Nanobody replacements at the surface of a Rhizoctonia solani protein

Our starting design is a nanobody modelled against a mixed lineage kinase domain-containing protein from Rhizoctonia solani, with all three CDR loops touching the target. All structures and outcomes here are computational predictions, not experimental measurements.

The target sequence is: MDLGVPNEILGIVVAAARDIHKRSQDISVHRRQCTQMAQRCAELVNSLREQEDALENAKLREAVDELEGVLLKIRKKVFEWADLGRVKSFMRQEQVADDIDTFNGLLDTHINKFQILTSIELNRQQRKMDLYRQNDQEEMKEMLHKIIRSVDDLATAVGMRDDVPKLMQTIQEELKGEQPDTEKYQALRGGLDTLHVKTGILPPLTDRMIPNIWTRGNVH

The starting nanobody is: QVQLQESGGGLVQAGGSLRLSCAGSGRTSILYTMAWFRQAPGKEREFVSSIELDDGDTVYRDSVKGRFTIARDNAANAVYLQMNSLKPEDTAVYYCAASRLFTPFGYWGQGTQVTVSS

Here is the predicted structure of the unmutated complex.
């Protein structure tokens, strides 16, 4: 066997796992979750490579072929996310998080179907993912504050009109946790007002929502 | 299942050159990165150089840049470290190490002594 050269069957999944891992370092949102997903891909590939002498086993060959399909889907999305700018990534961060969850589910299904990893290994991966999700969520609050304080970033967000209602909703949720007359409260309030004025879009959700028909003259 | 064996160590005068080799046996196809570490007596083991086996990307400790070269030797199924312009502070036991895709270094050789005399 050649040093570091996978057999022909494994070559594509090894390359895909490498590409996913290297490119995951470049995404702007949910980076820790994405790098943990990339690490899961590498661990899965490493486990299959330990079995490469058994690749004439039809079940192992099927596992590799299915994993290739999954990894190529993941690679495509990670490359797309890495090419998004910081503001666009933030505006669409819920879709990125949902896609990561979907891909982790596909990996879980594959691992369980082919019994590639032990339950101990899978549980360790899940604990790391939960920690990283929590840390990424904390970073989203900091990123929100940076965007609303930047004239250029906020202008970019205004240009993404289809995504503005979700941003407004995010700001409204953060306002619930801030004391009035703090700098953070005023920045969030100012950002919400700017989005409303520049786009004409009314904030879409509060627990205290009043029907918009009574406030119609305030749109703009 | 992976075994690493260093060779090429020895005694050399300052300014001299030495080539270390790390030959792999067993399931070496699973390896992704190979590296050299060194340890002087009473000192902690330190990174020297690494190479990624898929694309040949290399990394060097700053103190050896321009003097040491890591490369793979496909004919010998090995990685070598060419050490030029050796200095007494390069004296150490040199270890070959390897890892799987994006894992800590888990495979180690026995080490080979390099001694650089004044």
């Amino acid at each position: 066997m050649d040093l570091g050269v996978p057999n022909e069957i494994l070559g594509i999944v090894v390359a895909a796992a490498r590409d996913i891992h290297k490119r995951s370092q470049d995404i702007s949102v949910h980076r820790r979750q994405c790098t943990q997903m990339a690490q899961r891909c590498a661990e899965l590939v490493n486990s299959l490579r330990e079995q490469e002498d058994a690749l004439e086993n039809a079940k192992l060959r099927e596992a590799v072929d299915e994993l290739e399909g999954v990894l190529l889907k993941i690679r495509k999305k990670v490359f797309e996310w890495a090419d998004l700018g910081r503001v666009k990534s933030f505006m669409r961060q819920e879709q990125v998080a949902d896609d990561i969850d979907t891909f982790n589910g596909l990996l879980d299904t594959h691992i369980n179907k082919f019994q590639i990893l032990t339950s101990i290994e899978l549980n360790r991966q899940q604990r790391k993912m939960d920690l990283y999700r929590q840390n990424d969520q904390e970073e989203m609050k900091e990123m929100l504050h940076k965007i609303i304080r930047s004239v250029d970033d906020l202008a970019t967000a205004v240009g993404m009109r289809d995504d503005v209602p979700k941003l407004m909703q995010t700001i409204q949720e953060e306002l619930k946790g801030e004391q009035p007359d703090t700098e953070k409260y005023q920045a969030l309030r100012g950002g919400l007002d700017t989005l409303h004025v520049k786009t004409g879009i009314l904030p879409p959700l509060t627990d205290r929502m009043i029907p918009n028909i009574w406030t119609r003259g305030n749109v703009h | 299942q992976v075994q690493l064996q260093e060779s090429g160590g020895g005694l050399v005068q300052a300014g001299g050159s030495l080539r270390l080799s790390c030959a792999g046996s067993g399931r070496t196809s699973i390896l992704y990165t190979m590296a050299w570490f060194r340890q002087a007596p009473g000192k902690e083991r330190e990174f020297v150089s690494s190479i990624e086996l898929d694309d040949g990307d290399t990394v060097y400790r700053d103190s050896v840049k321009g003097r040491f070269t890591i490369a793979r030797d496909n004919a010998a199924n090995a990685v070598y470290l060419q050490m030029n312009s050796l200095k007494p502070e390069d004296t150490a036991v040199y270890y070959c190490a390897a890892s799987r895709l994006f894992t800590p270094f888990g495979y180690w050789g026995q080490g080979t002594q390099v001694t650089v005399s004044s």

Residues are numbered sequentially along each chain, without an antibody numbering scheme. The binder's CDR3 lies against helices, with Leu101 and Phe102 near the target's Arg18 and Ala42. CDR2 offers acidic side chains to the target's Arg18 and Lys22. CDR1 reaches from the target's N-terminal loop, around Leu3 and Gly4, across to Arg49 through Asp53. Each candidate is compared with the working design, the best so far.

We begin with R100T in CDR3, which ranks far lower. The binder's Arg100 rests against the target's Asn46 and forms a salt bridge with Glu50. With threonine, no reliable pose emerges. A short, branched side chain may be unable to cover this part of the helix.

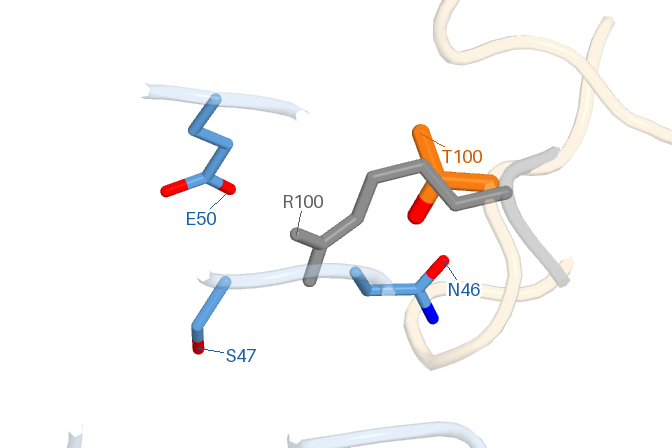
R100T laid onto the earlier pose near target Asn46, Ser47 and Glu50, with the old side chain gray, the new one orange and target residues blue. Each close-up shows one of several predicted models, with close polar atoms joined by dashes; the text goes by what most predictions agree on, which may be fewer bonds.

Next come E52Y and F102K together, and the modelled interface deteriorates sharply. The binder's Glu52 pairs with the target's Lys22, while Phe102 nestles among the target's Arg18, His21 and Ala42. Lysine would bring positive charge to an already basic patch, but the pose is uncertain and either replacement could be responsible.

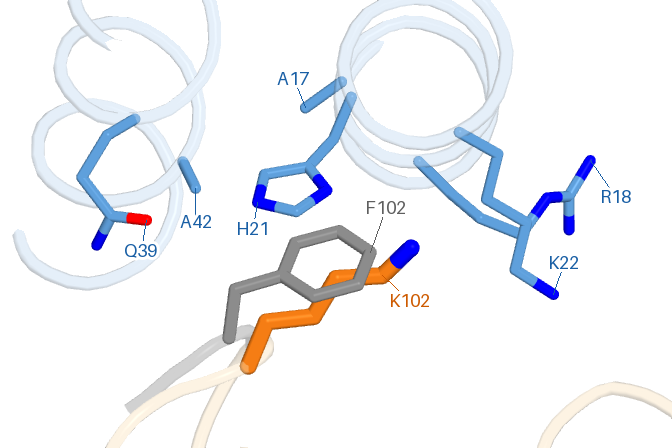
F102K laid onto the earlier pose near target Arg18, His21, Lys22 and Ala42.

Pairing G26D with F102W is expected to reduce affinity greatly. The binder's Gly26 has no lasting target contact, though glycine can matter to a loop's shape. Tryptophan keeps position 102 aromatic but needs more room. The candidate has no dependable placement, so crowding is only a possibility.

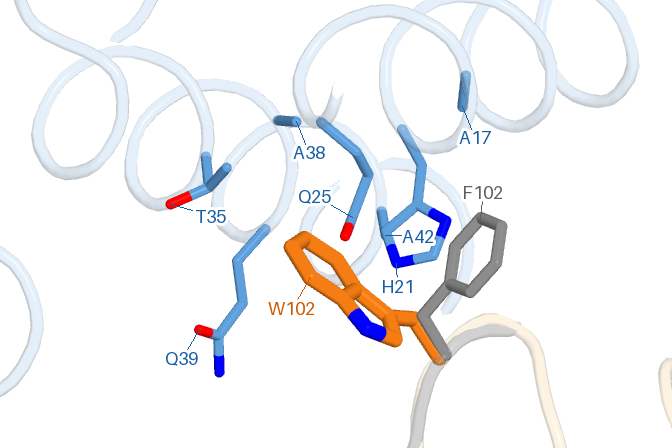
F102W with target Ala17, His21, Gln39 and Ala42.

With S29G and F102L, the ranking is essentially unchanged. Glycine keeps the backbone hydrogen bond to the target's Arg49 but gives up serine's bond to the target's Glu52. Leucine still touches His21 and Ala42 and preserves the backbone bond to Gln39, though it loses Arg18. Meanwhile, CDR2's salt bridges to Lys22 disappear and the binder's Glu52 turns to Arg18. A smaller hydrophobic residue seems tolerable at 102, and we keep the starting design.

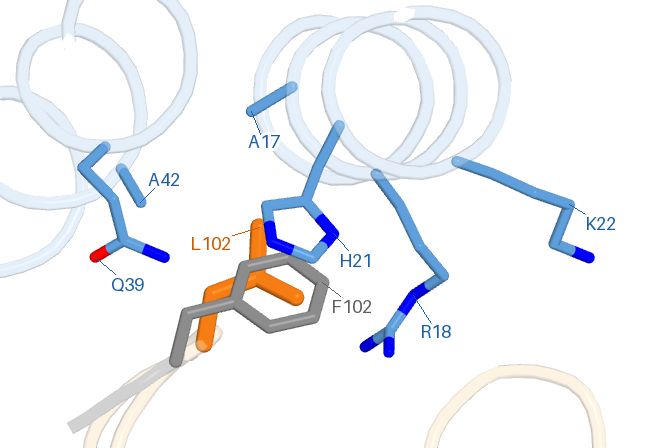
F102L with target Arg18, His21, Gln39 and Ala42.

The candidate combining T28F, R100Y and L101M ranks much lower. In the working design, Thr28 sits against the target's Leu3, Arg100 pairs with Glu50, and Leu101 lies against Arg18 and Ala42. CDR1 and CDR3 change at once and no trustworthy pose results, so we cannot single out a cause.

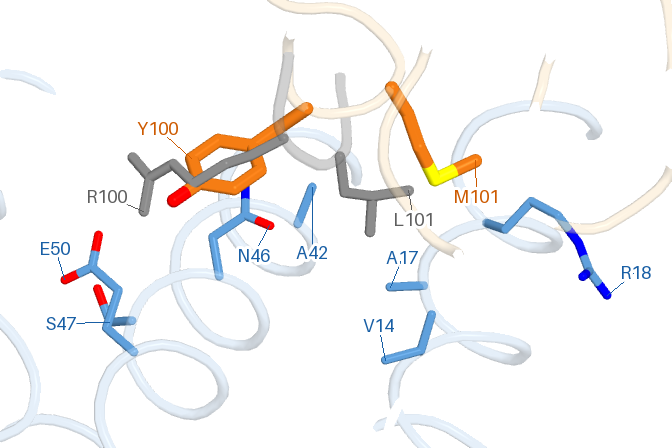
L101M and R100Y laid onto the earlier pose near target Arg18, Ala42, Asn46 and Glu50.

Y32E, in CDR1, leaves predicted affinity about where it was. Tyrosine leans on the target's Arg18, whereas glutamate forms salt bridges with both Arg18 and Arg49. However, the binder's Glu52 and Asp55 lose their bridges to Lys22, and its Arg27 loses a hydrogen bond to the backbone of Glu50. Gains and losses may cancel, and the replacement is not adopted here.

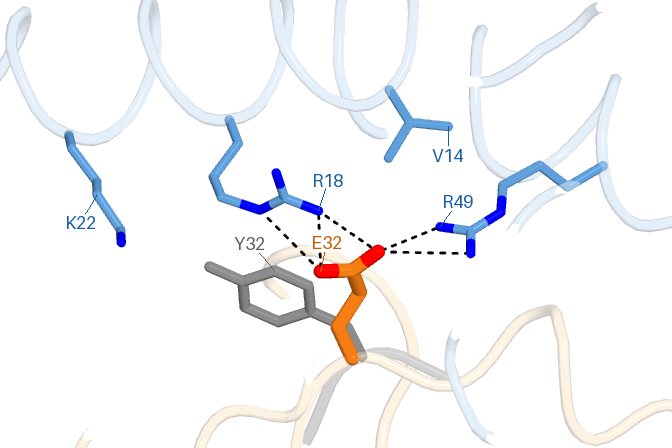
Y32E with target Arg18, Lys22 and Arg49.

When L101A is combined with F102Y, the modelled interface deteriorates severely. Alanine removes most of the side chain that meets the target's Arg18 and Ala42, and tyrosine adds a hydroxyl to the ring beside His21. Either might disturb the fit of CDR3, but there is no credible pose to inspect.

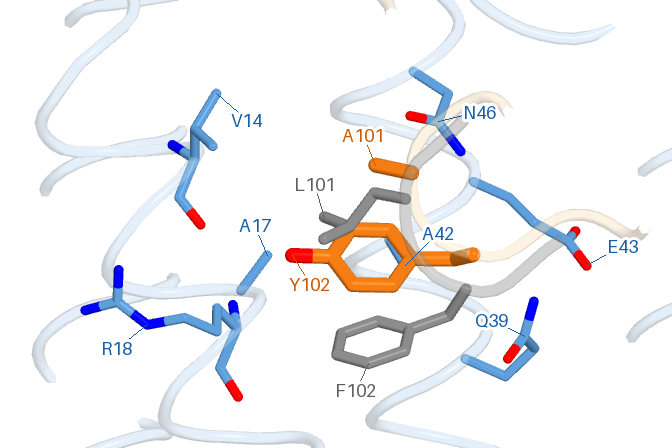
F102Y and L101A laid onto the earlier pose near target Arg18, Gln39, Ala42 and Asn46.

Y32E together with R100Y ranks far below the working design. This candidate also lacks a settled pose. Since Y32E alone is neutral, suspicion falls on the tyrosine at 100, whose rigid ring may fit poorly where a flexible arginine lies along the target's Asn46.

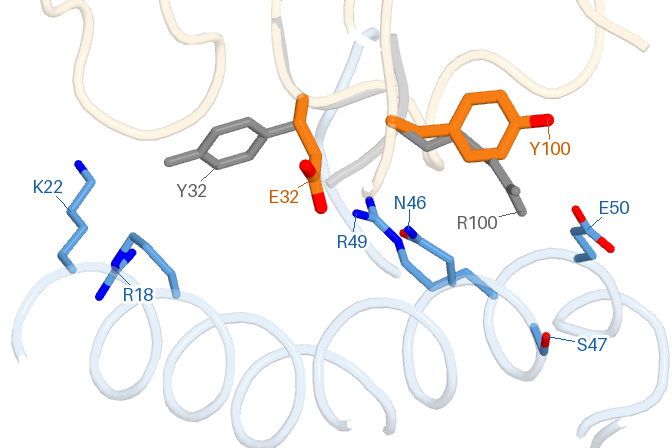
R100Y and Y32E laid onto the earlier pose near target Arg18, Asn46, Arg49 and Glu50.

The pair R100L and L101F is expected to reduce affinity. Leu100 maintains contact with the target's Asn46 but cannot form the bridge to Glu50. Phe101 keeps leucine's contacts and spreads onto Val14, Ala17 and Val45. Touching more of the target does not guarantee a better fit, and these contacts do not tell us which replacement costs more.

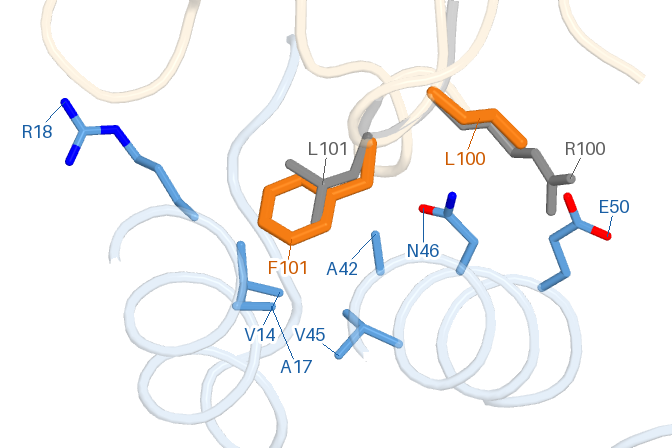
L101F and R100L with target Val14, Ala17, Val45, Asn46 and Glu50.

Now consider R100Q, with which the modelled interface improves. Glutamine gives up the salt bridge to the target's Glu50, but stays against Asn46 and hydrogen bonds to its backbone. The binder's Ile30 also gains a backbone bond to Arg49. So positive charge appears dispensable at 100. Set beside threonine, this suggests that a long, flexible, polar side chain is what suits the site. This candidate becomes the working design.

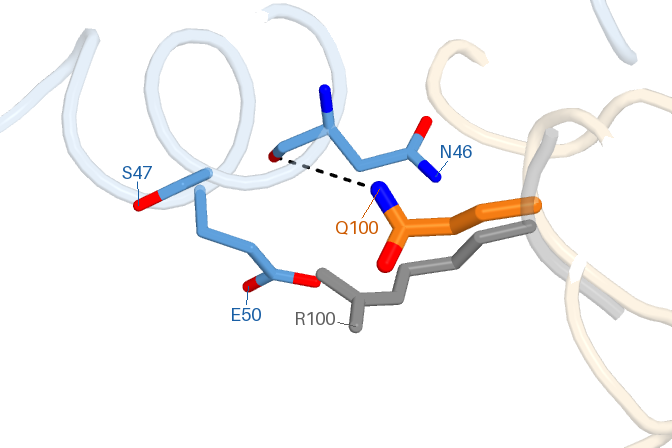
R100Q with target Asn46, Ser47 and Glu50.

On that background, I30Y, L53Y and F102E together rank much lower. The binder's Ile30 touches the target's Arg49, Leu53 covers Leu3 and Gly4, and Phe102 lies beside His21 and Ala42. Aromatic bulk at the first two sites or charge at the third could be disruptive, but the pose is too uncertain to say.

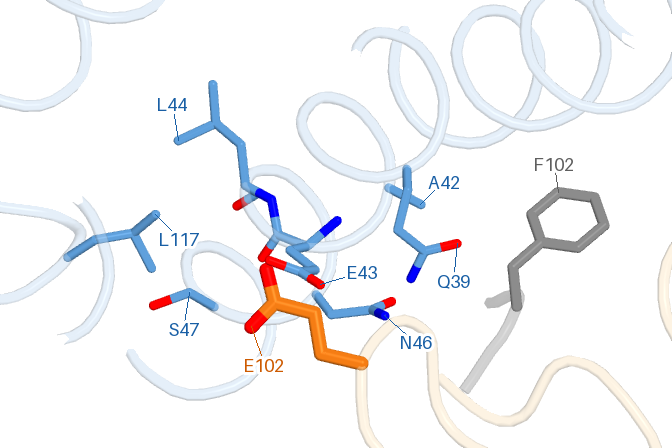
F102E laid onto the earlier pose near target Gln39, Ala42, Glu43 and Asn46.

With R27M, predicted affinity falls. In the working design, the binder's Arg27 forms salt bridges with the target's Glu50 and Asp53 and hydrogen bonds to the backbone of Arg49. Methionine only grazes Arg49 and Glu50, and the binder's Ile30 loses its backbone bond. This acidic edge probably prefers a side chain that can donate hydrogen bonds.

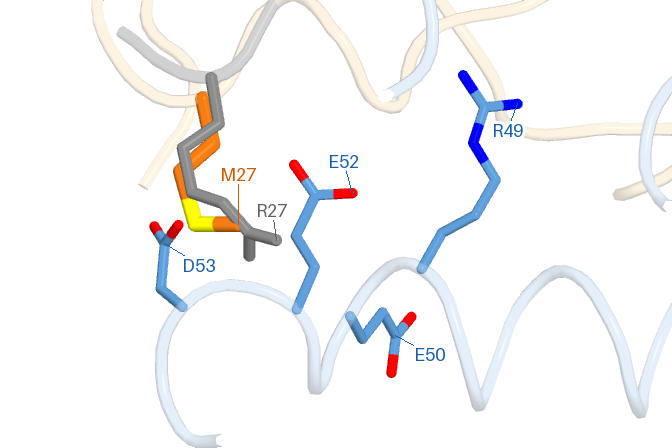
R27M with target Arg49, Glu50, Glu52 and Asp53.

The next candidate carries R27H, T28I and D54Y, and it is expected to enhance affinity. His27 trades arginine's salt bridges for contact with the target's Met1, Glu50 and Glu52, including a hydrogen bond to Glu52. Ile28 retains threonine's contact with Leu3 and backbone bond to Gly4, and adds Asp2. Tyr54 lies against Arg18 in place of a salt bridge, while the binder's Asp55 picks up a bridge to that arginine. Closer packing may explain the gain, though the credit belongs to the group. All three go into the working design.

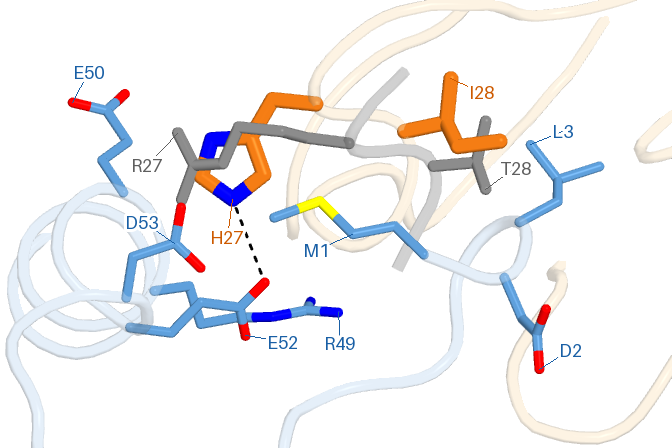
R27H and T28I with target Met1, Asp2, Leu3, Glu50 and Glu52.

F102Q on its own ranks far lower. Glutamine hydrogen bonds to the target's His21 and Gln39 and still touches Ala42, but it loses the ring's contact with Arg18 and Lys22. The binder's Gln100 also loses its bond to the Asn46 backbone. Leucine, too, leaves Arg18 and is tolerated alongside S29G, so the likelier problem is polarity where a hydrophobic surface is needed.

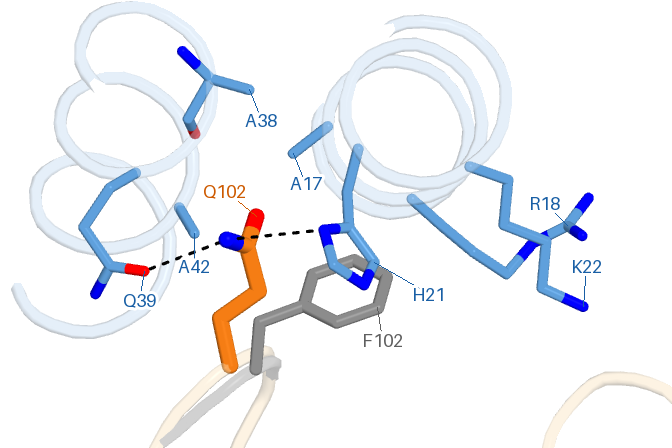
F102Q with target Arg18, His21, Lys22, Gln39 and Ala42.

With Y32E and G56D, the modelled interface improves. Glu32 replaces tyrosine's hydrogen bond and packing at the target's Arg18 with salt bridges to Arg18 and Arg49. Position 56 makes no lasting target contact before or after. Elsewhere, the binder's Ile28 reaches Met1 and Tyr54 hydrogen bonds to Lys22, while its Glu52 and Asp55 lose their salt bridges. Y32E alone is neutral in the starting design, so the gain could reflect the changed surroundings, an indirect effect of Asp56, or both. We carry both replacements forward.

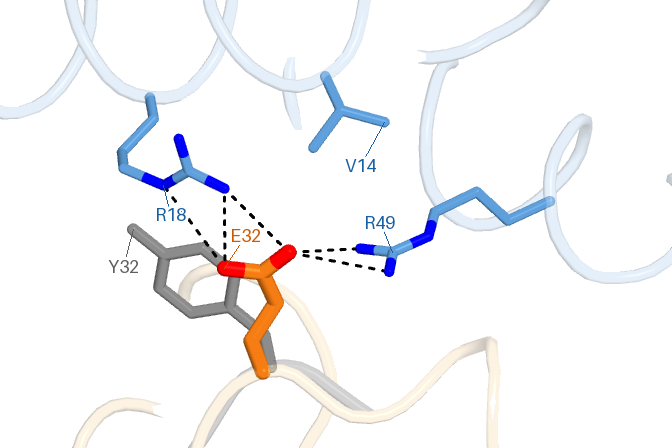
Y32E with target Val14, Arg18 and Arg49.

L53D, in CDR2, is expected to reduce affinity sharply. The binder's Leu53 covers the target's Leu3 and Gly4, whereas aspartate finds no stable partner. His27 gains a bond to the Arg49 backbone, but His27 and Ile28 both lose Met1, and Ile28 loses Asp2. The leucine apparently helps hold the target's N-terminus against the binder.

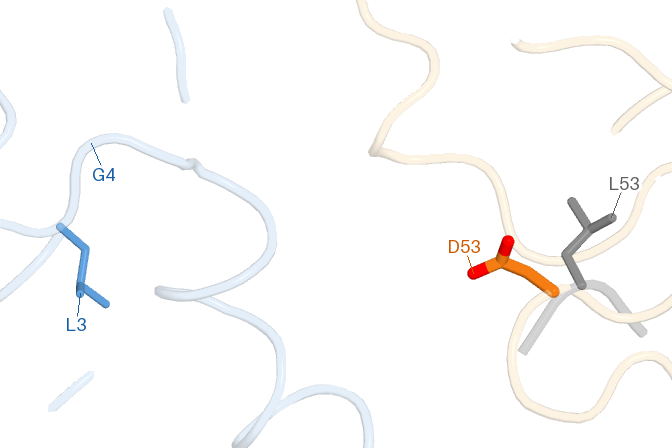
L53D with target Leu3 and Gly4.

The best design overall therefore carries R27H, T28I, Y32E, D54Y, G56D and R100Q. It ranks far higher than the start, and its interface is predicted with confidence.

Its sequence is: QVQLQESGGGLVQAGGSLRLSCAGSGHISILETMAWFRQAPGKEREFVSSIELYDDDTVYRDSVKGRFTIARDNAANAVYLQMNSLKPEDTAVYYCAASQLFTPFGYWGQGTQVTVSS

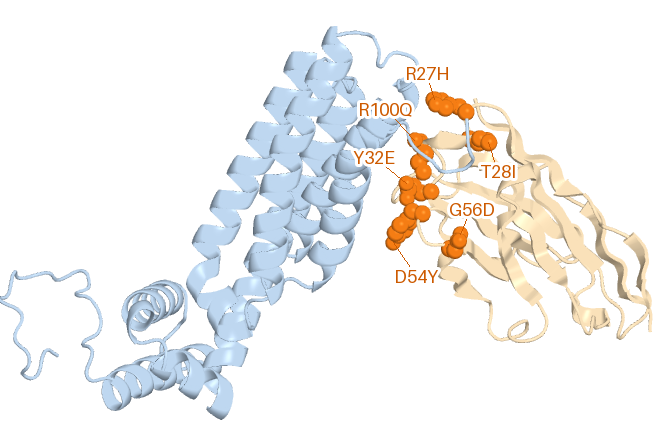
The whole final complex, with the target pale blue, the binder pale orange and side chains that differ from the start as orange spheres.

What, then, does this target want from a binder? At its N-terminal loop, the predictions favor hydrophobic cover for Leu3, supplied by the binder's Leu53, Ile28 and Met34, with framework Arg72 and Asn77 hydrogen bonding to the target's backbone. On the helices, they favor leucine at binder position 101 and phenylalanine at 102, with leucine apparently tolerated at the latter. Glutamine is the preferred residue tried at 100, beside the target's Asn46, although only its packing persists in the final model.

Around that core, the predictions favor a hydrogen bond donor at binder position 27, facing the target's acidic edge. As parts of combined replacements, they also favor glutamate at 32, between the target's Arg18 and Arg49, and tyrosine at 54, beside Arg18 and Lys22. They argue against aspartate at 53, a polar side chain at 102, methionine at 27, and threonine or probably tyrosine at 100. Several salt bridges can be traded away in these models, while making the hydrophobic anchors polar comes at a large predicted cost.